The target is the addiction module toxin RelE from the Microgenomates group, and the chain shown may be one domain of it.

Target sequence: MYYVAASGHIPVADFLNAAGPKIKSKALRILMHVEEYGLHAVISHIKKLSGTPIWEIRILGTDSVRILFITEIDKHVLLLHAFYKKTQKTPAKDIAVALNRLDEYRGRT

The starting binder, a 69-residue miniprotein and the first incumbent: MEPFKGLTEEQKEILIEALKAFKRSGYNSEQYAIAFFYIQVIKHPEVFKDVSDERIEEIAKSVYKEYLQ

A model of the two together, with the target as the first chain:
């Protein structure tokens, strides 16, 4: 499941469309495994960002694509932010984007 | 305060609230202090349009060093 901004933009989908068909195909394949089989099917590709509810999944291949997401109560994932990771640590700016979107999402009721 | 030197009063007030929120979070790392400050920039883009990302990180690092253990 994608985070959808109030504007109707879908940031992760827009990122994958811009990244090109090879990266998009690899990302969609991994995300489909998560949706169908749960996080255990991709355990070697994910990590939890310490002290947050946010997970990071790596899309193996070129360009070091990462997607930040949370799990929902009913076993769905919410895809918050995609980016190219240039360093070992997830940059504070990318963490801030994901946290802000999560806060905005949870404030919808 | 020296970490906030050169900022407007509005900018200082918003970043002081980010500091308070970070202290309440229970997180204790420089990276998350920086992330909490960036959240305020994301929420208030017109207020911080004159402040570089490098300056935001510099302020957050200085505040983390001075006020956080």
């Amino acid at each position: 499941m994608y985070y959808v901004a109030a504007s109707g933009h879908i940031p992760v989908a827009d990122f994958l469309n811009a990244a090109g068909p090879k990266i998009k195909s690899k990302a969609l394949r991994i995300l489909m495994h998560v949706e169908e089989y749960g996080l255990h099917a991709v355990i070697s590709h994910i990590k939890k960002l310490s002290g947050t509810p946010i997970w990071e999944i790596r899309i193996l291949g070129t360009d070091s694509v990462r997607i930040l997401f949370i799990t929902e109560i009913d076993k769905h994932v919410l895809l918050l932010h995609a980016f190219y990771k240039k360093t070992q640590k997830t940059p504070a700016k990318d963490i801030a984007v994901a946290l802000n979107r999560l806060d905005e999402y949870r404030g919808r009721t | 305060m020296e970490p906030f030197k050169g900022l407007t009063e509005e900018q200082k007030e918003i970043l002081i609230e980010a500091l308070k929120a970070f202290k309440r979070s229970g997180y204790n790392s420089e990276q998350y202090a920086i992330a909490f400050f960036y959240i305020q920039v994301i929420k208030h883009p017109e207020v911080f349009k004159d402040v570089s990302d490098e300056r935001i990180e510099e302020i957050a690092k200085s505040v983390y060093k001075e006020y956080l253990q």

Both the structures and the binding outcomes described here come from computation; none has been measured in a laboratory.

The first variant carries four mutations, Tyr27 to Trp, Tyr32 to Leu, Ala35 to Leu and Tyr38 to Glu, and is predicted to be damaging. In the incumbent, Tyr27 sits in the loop before the binder's helix 2, and its side chain hydrogen-bonds to the backbone of target Gly51. Tyr32, on helix 2, does the same with Ser50 and lies against Thr52 and Ile95. Ala35 nestles among Ala92, Ile95 and Ala96, while Tyr38 covers Ala92 and Lys93. The variant has no well-defined modelled pose. Leu32 cannot hydrogen-bond through its side chain, which may contribute, but the four changes cannot be separated. The incumbent stays.

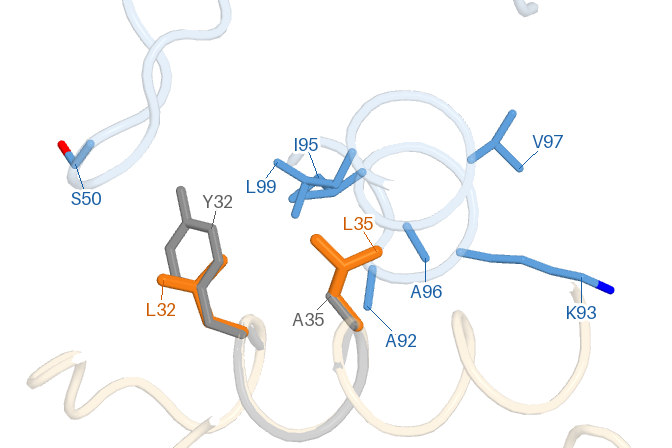
Tyr32 to Leu and Ala35 to Leu laid onto the earlier design's pose, near target residues Ser50, Ala92, Ile95 and Ala96 (old side chains gray, new ones orange, target blue). Each close-up shows one of several predicted models, with close polar atoms joined by dashes; some don't hold up in repeat predictions, and the text doesn't count them.

Next come Tyr32 to Asn and Tyr38 to Asp, a pair also predicted to be damaging. Both positions lose an aromatic ring: one that rests on target Thr52 and Ile95, and one that rests on Ala92 and Lys93. Asn can still hydrogen-bond and Asp could attract Lys93, yet the model settles on no clear placement. A likely reason is the lost aromatic surface, though the pair does not show which ring matters more. The incumbent is unchanged.

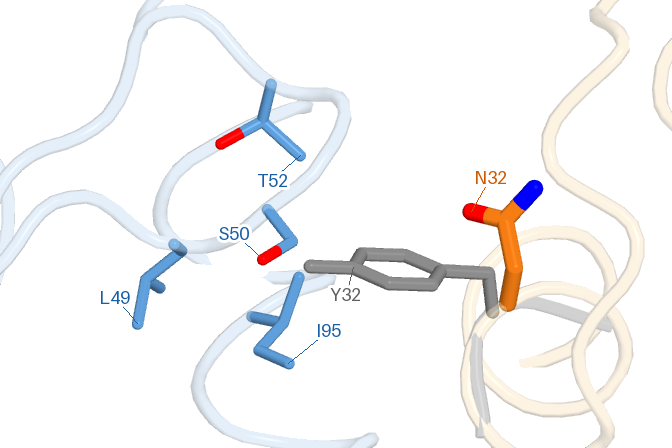
Tyr32 to Asn laid onto the earlier design's pose, with target residues Leu49, Ser50, Thr52 and Ile95.

Ala35 to Phe and Tyr38 to Phe are tried together, and the prediction is again damaging. Phe38 keeps the ring and gives up only a hydroxyl, for which the incumbent shows no hydrogen bond to the target. Phe35 is the larger change, putting a bulky ring where a small Ala touches Ala92, Ile95 and Ala96. Crowding there is a reasonable suspicion, not a proven cause, since the binding pose is uncertain. Neither mutation is kept.

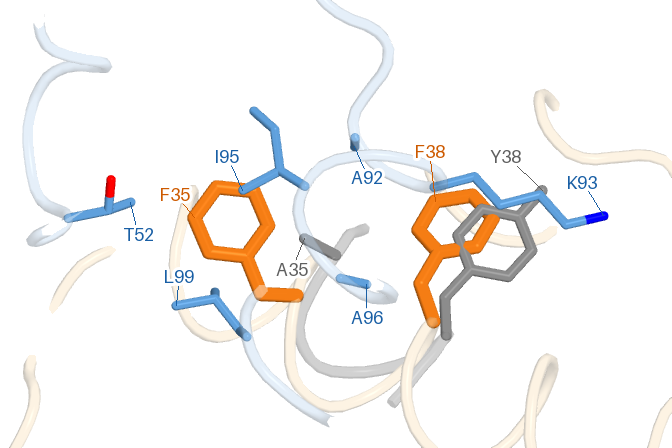
Ala35 to Phe and Tyr38 to Phe beside target residues Ala92, Lys93, Ile95 and Ala96.

The following variant combines Ala18 to Gly, Ala35 to Leu, Tyr38 to Phe and Ile42 to Ser. It is predicted to be damaging. Ala18, on helix 1, has no lasting contact with the target. Ile42, on helix 2, does: it covers Ala96 and Val97 with a greasy side chain. Ser is smaller and polar, so it probably offers less to those two residues, but Leu35 adds bulk at the same time and the blame cannot be divided. The incumbent remains in place.

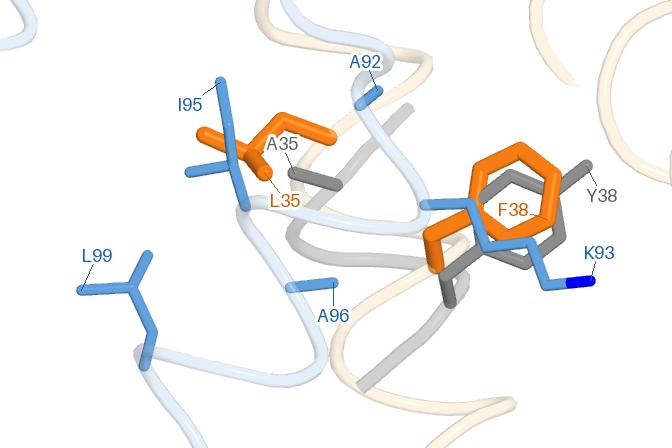
Ala35 to Leu and Tyr38 to Phe, drawn with target residues Ala92, Lys93, Ile95, Ala96 and Leu99.

Ile34 to Leu and Ile39 to Tyr form the next variant, and it too is expected to be damaging. Ile34 rests on target Ala92; Ile39 lies against Ala96 and Leu99. Leu is the same size as Ile but differently branched, whereas Tyr is much larger and brings a hydroxyl. The bulk at position 39 is the more obvious disturbance, although no dependable pose exists to confirm it. Both positions revert to Ile.

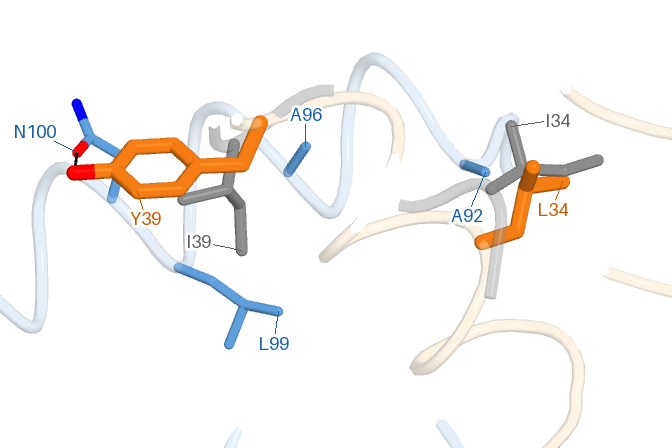
Ile34 to Leu and Ile39 to Tyr near target residues Ala92, Ala96, Leu99 and Asn100.

Four mutations follow, Gln31 to Arg, Ala35 to Phe, Tyr38 to Leu and Lys43 to Arg, and together they are predicted to be damaging. The side chain of Gln31 hydrogen-bonds to the backbone of target Thr90 and touches Ala92 and Ile95. Lys43 lies along Asn100 and forms a salt bridge with Asp103. Arg43 keeps the positive charge that Asp103 calls for, so the trouble more plausibly lies among the other three. The variant has no settled pose, and the incumbent holds.

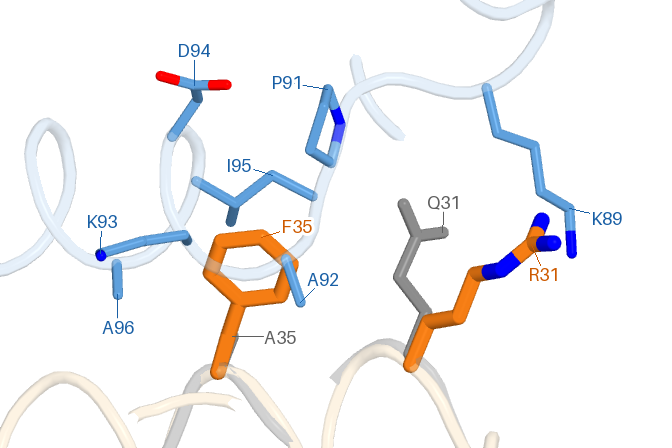
Gln31 to Arg and Ala35 to Phe laid onto the earlier design's pose, around target residues Lys89, Pro91, Ala92 and Ile95.

Gln31 to Val, Ala35 to Trp, Tyr38 to Gln and Lys43 to Thr are then introduced at once, with a damaging effect predicted. Thr43 has no charge to pair with target Asp103, and Val31 cannot replace the side-chain hydrogen bond to Thr90. Trp35 is the largest side chain available, placed where Ala had been. Any of these losses could explain the lack of a clear binding mode, and the variant does not rank them. Nothing is carried forward.

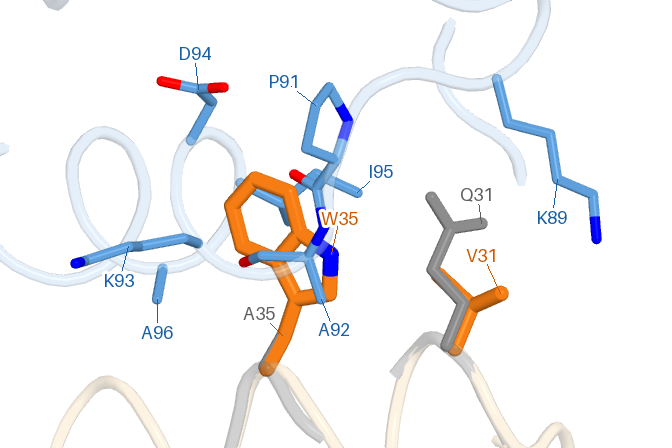
Gln31 to Val and Ala35 to Trp laid onto the earlier design's pose, with target residues Pro91, Ala92, Ile95 and Ala96.

The next variant pairs Ala35 to Met with Asp53 to Gln; the computed effect is damaging. Asp53, on helix 3, lies against target Lys93 and forms a salt bridge with it. Gln is neutral, so that charge pairing is no longer possible, which may well weaken the predicted hold. Met35, long and flexible, is a second candidate. With both altered, the contacts do not tell them apart, and the incumbent is retained.

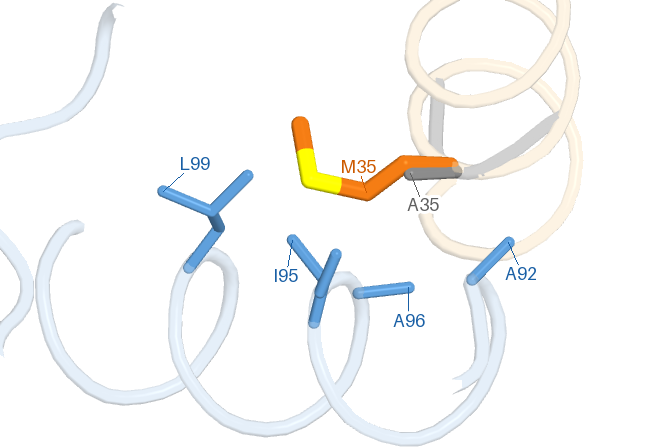
Ala35 to Met laid onto the earlier design's pose, facing target residues Ala92, Ile95, Ala96 and Leu99.

Tyr38 to Phe returns, now with Asp53 to Asn, and the variant is predicted to be damaging. Phe38 preserves the ring over target Ala92 and Lys93. Asn53 is close to Asp in size but carries no charge, so the salt bridge to Lys93 cannot form. That loss is the likelier reason, though Phe38 is not cleared by this result. Once more the model is unsure how the binder sits, and neither mutation is adopted.

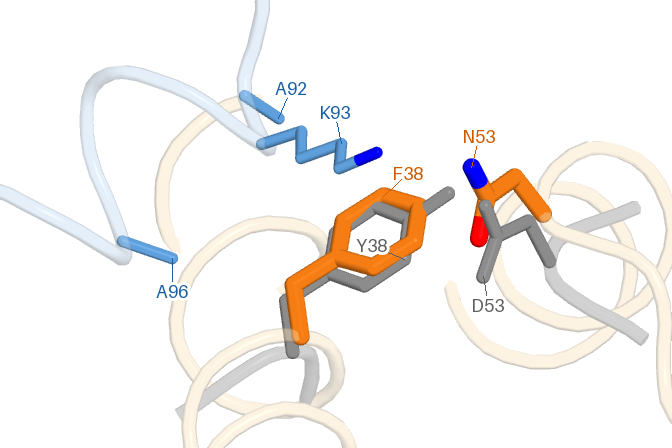
Tyr38 to Phe and Asp53 to Asn around target residues Ala92, Lys93 and Ala96.

Tyr27 to Asn and Ile39 to Phe come next, and they are predicted to be damaging as a pair. Asn27 lacks the ring that lies on target Gly51, while Phe39 places a larger side chain beside Ala96 and Leu99. Either the missing ring or the added one could unsettle the interface. The modelled pose is too uncertain to choose between them, and the incumbent goes on as before.

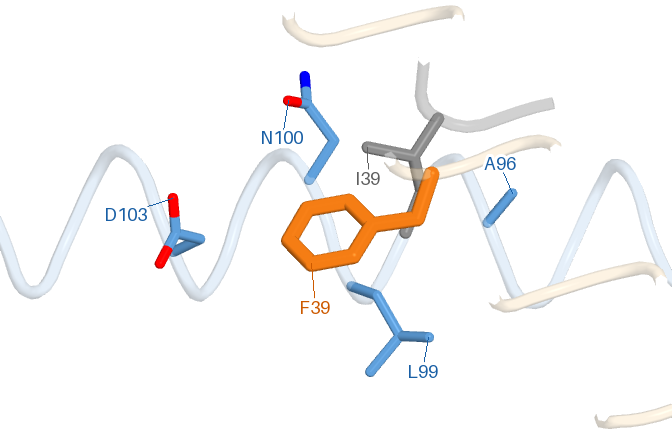
Ile39 to Phe with target residues Ala96, Leu99, Asn100 and Asp103.

A further variant brings Gln31 to Thr, Ile34 to Leu, Ile42 to Phe and Asp53 to Glu, and is predicted to be damaging. Glu53 keeps the negative charge opposite target Lys93 but on a longer side chain. Phe42 is bulkier than the Ile that covers Ala96 and Val97, and Thr31 is shorter than Gln. With no reliable pose and four changes, the contacts leave the result unexplained. All four are dropped.

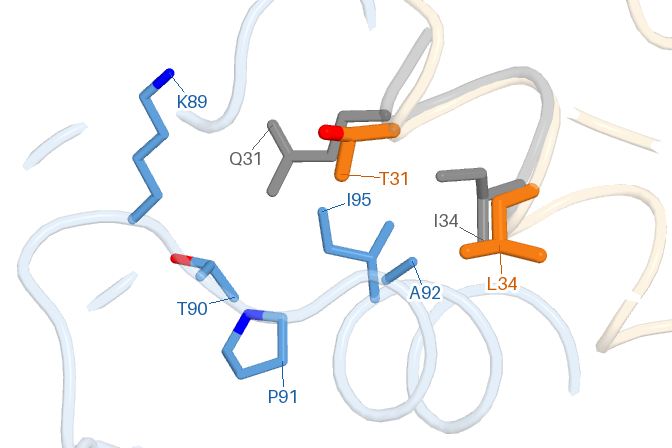
Gln31 to Thr and Ile34 to Leu beside target residues Lys89, Thr90, Pro91, Ala92 and Ile95.

Gln31 to Thr appears again, this time with Lys43 to Arg, and the combination is predicted to be advantageous by a plain margin. Thr31 keeps contact with target Ala92 but gives up Ile95 and the hydrogen bond to Thr90. Arg43 retains the salt bridge with Asp103 and adds a hydrogen bond to Asn100. Nearby, Ile39 trades Leu99 for Asn100. The gain at Arg43 probably outweighs the loss at position 31, though the two were not tested apart. Both are carried forward in the new incumbent.

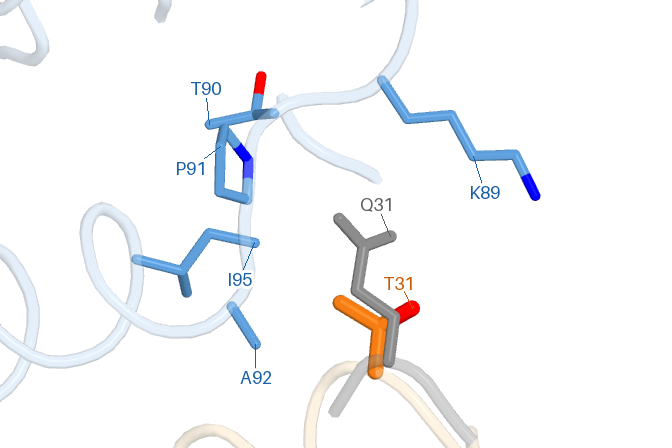
Gln31 to Thr next to target residues Lys89, Thr90, Pro91, Ala92 and Ile95.

To this incumbent are added Ile39 to Thr and Ile42 to Met, and the pair is predicted to be strongly advantageous. Thr39 touches target Ala96, Leu99 and Asn100, and its backbone hydrogen-bonds to Asn100. Met42 still covers Ala96 and Val97 and now reaches Lys93. Elsewhere, Ser29 meets Gly51, Tyr32 meets Pro53 and Phe36 meets Leu99. The broader contact is a sensible explanation, but credit belongs to the pair. Thr39 and Met42 join the incumbent.

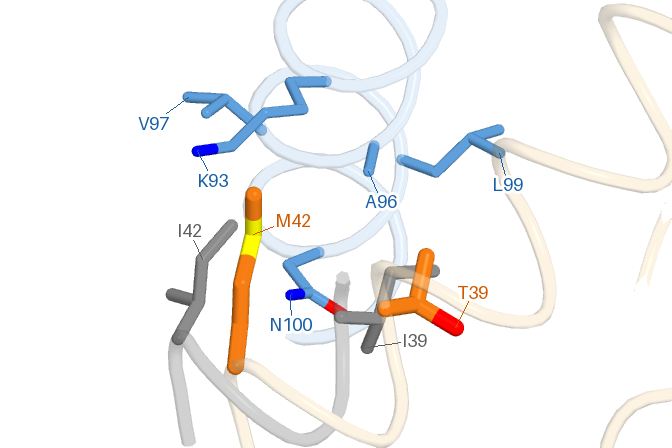
Ile39 to Thr and Ile42 to Met among target residues Lys93, Ala96, Val97, Leu99 and Asn100.

Thr31 to Leu, Tyr38 to Phe, Thr39 to Lys and Met42 to Gln make up the next variant, and it is predicted to be advantageous, again plainly. Leu31 regains target Ile95 while keeping Ala92. Phe38 holds the same neighbors as Tyr did. Lys39 keeps the backbone hydrogen bond to Asn100 and gains a salt bridge with Asp103. Gln42 hydrogen-bonds to Asn100 and to the backbone of Lys93 and Val97. Ser29 also gains a hydrogen bond to the backbone of Gly51, while Ala35 loses Ala96. The new polar and charged partnerships likely help, but no single mutation is isolated. All four are carried forward.

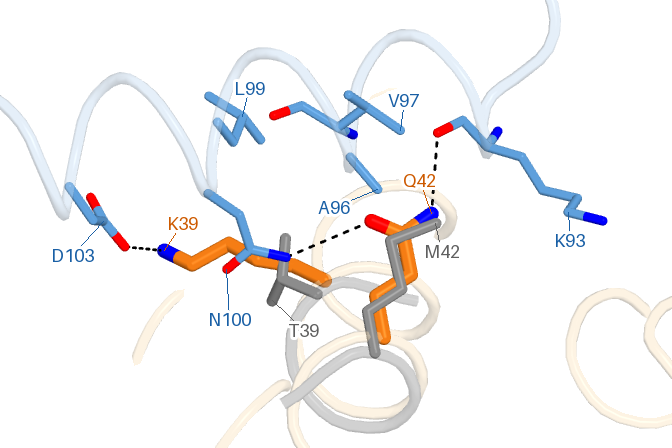
Thr39 to Lys and Met42 to Gln with target residues Lys93, Ala96, Val97, Leu99, Asn100 and Asp103.

Phe36 to Thr and Arg43 to Asp are then tried, and the prediction is severely damaging. Arg43 had formed a salt bridge with target Asp103; Asp43 would set a negative charge against another, and repulsion is the probable reason for the collapse. Thr36 also gives up the ring that touches Leu99, so it may share the blame. The confident pose is lost, and the incumbent stands.

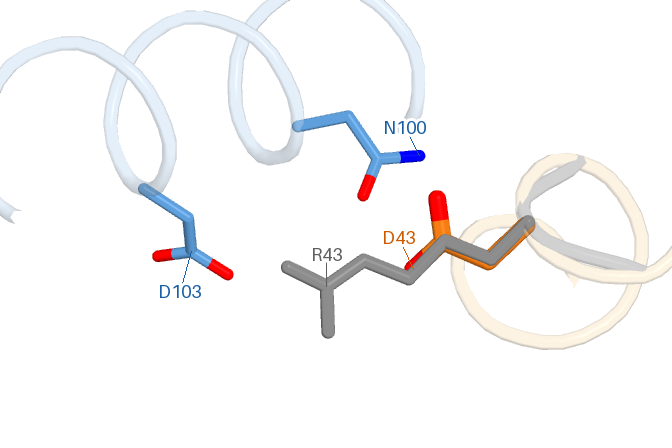
Arg43 to Asp laid onto the earlier design's pose, with target residues Asn100 and Asp103.

Ile16 to Leu, Leu19 to Ile, Lys23 to Leu and Phe36 to Leu together are predicted to be tolerated, with about the same result as the incumbent. The first three lie on helix 1 and have no lasting target contact before or after, which fits their small effect. Leu36 only grazes target Leu99, and Tyr32 loses Ile95, yet the overall prediction hardly moves. With no improvement, these mutations are not carried forward.

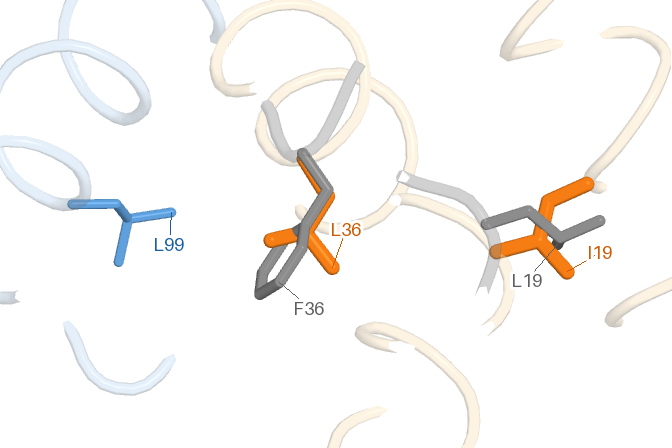
Leu19 to Ile and Phe36 to Leu, shown with target residue Leu99.

Tyr27 to His and Leu31 to Tyr are paired next and are predicted to be severely damaging. Here the binder shifts on the target. His27 leaves Gly51, Thr52 and Pro53 and hydrogen-bonds to Asp103, while Tyr31 exchanges Ala92 and Ile95 for Gly51 and Thr52. Ala35 gains contacts with Ala96, Leu99 and Asn100, but Tyr32 loses Thr52, Pro53 and Ile95. The new contacts apparently do not repay the old ones. The incumbent keeps Tyr27 and Leu31.

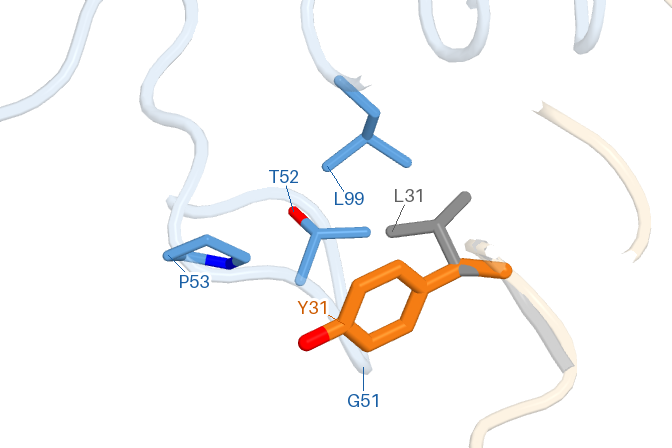
Leu31 to Tyr, with the old binder laid onto the new pose, near target residues Gly51, Thr52, Pro53 and Leu99.

The best design overall is therefore the incumbent with Leu31, Phe38, Lys39, Gln42 and Arg43, predicted to be far better than the starting binder: MEPFKGLTEEQKEILIEALKAFKRSGYNSELYAIAFFFKQVQRHPEVFKDVSDERIEEIAKSVYKEYLQ

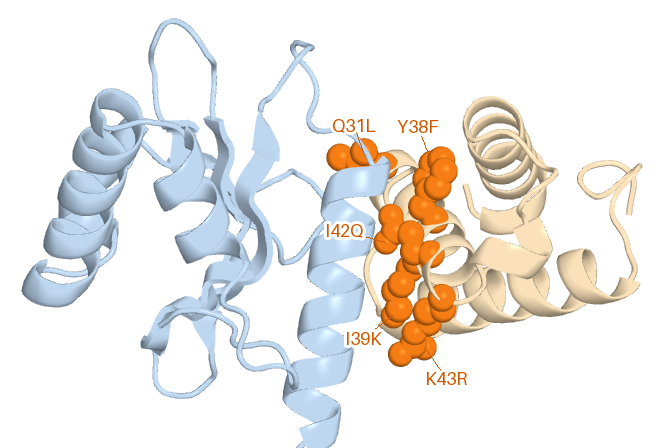
The whole final complex, with the target pale blue, the binder pale orange, and the side chains that differ from the start as orange spheres.

What this target wants, as far as the predictions go, is a helix that combines greasy contact with well-placed charge. Toward target Asn100 and Asp103, they favor a positive side chain at position 43: Arg serves in every improved design, while neutral Thr and negative Asp appear only in damaging variants. Lys39 adds a second positive partner for Asp103. Thr also works at 39, whereas Tyr and Phe occur only in failures.

Along Ala92, Lys93, Ala96 and Val97, position 42 does well with a flexible Met or Gln, and less well, in mixed company, with Ser or Phe. Position 38 appears to need an aromatic ring. Phe fails in several combinations but sits in the best design, so its partners matter; Glu, Asp, Leu and Gln never succeed. Position 31 accepts Thr or, better placed against Ala92 and Ile95, Leu.

Keeping Ala35 small is the safer course, since Leu, Phe, Trp and Met all coincide with damage, though never alone. The same caution protects Ile34, Tyr32 and Tyr27, the last two meeting the loop around Gly51 to Pro53. Asp53 is best left as it is, opposite Lys93: neutral Gln and Asn, and even the longer Glu, appear only in failed combinations. Position 36 seems more forgiving, with Leu tolerated in place of Phe. Above all, the predictions warn against placing negative charge beside Asp103, and against crowding the small target residues of this helix.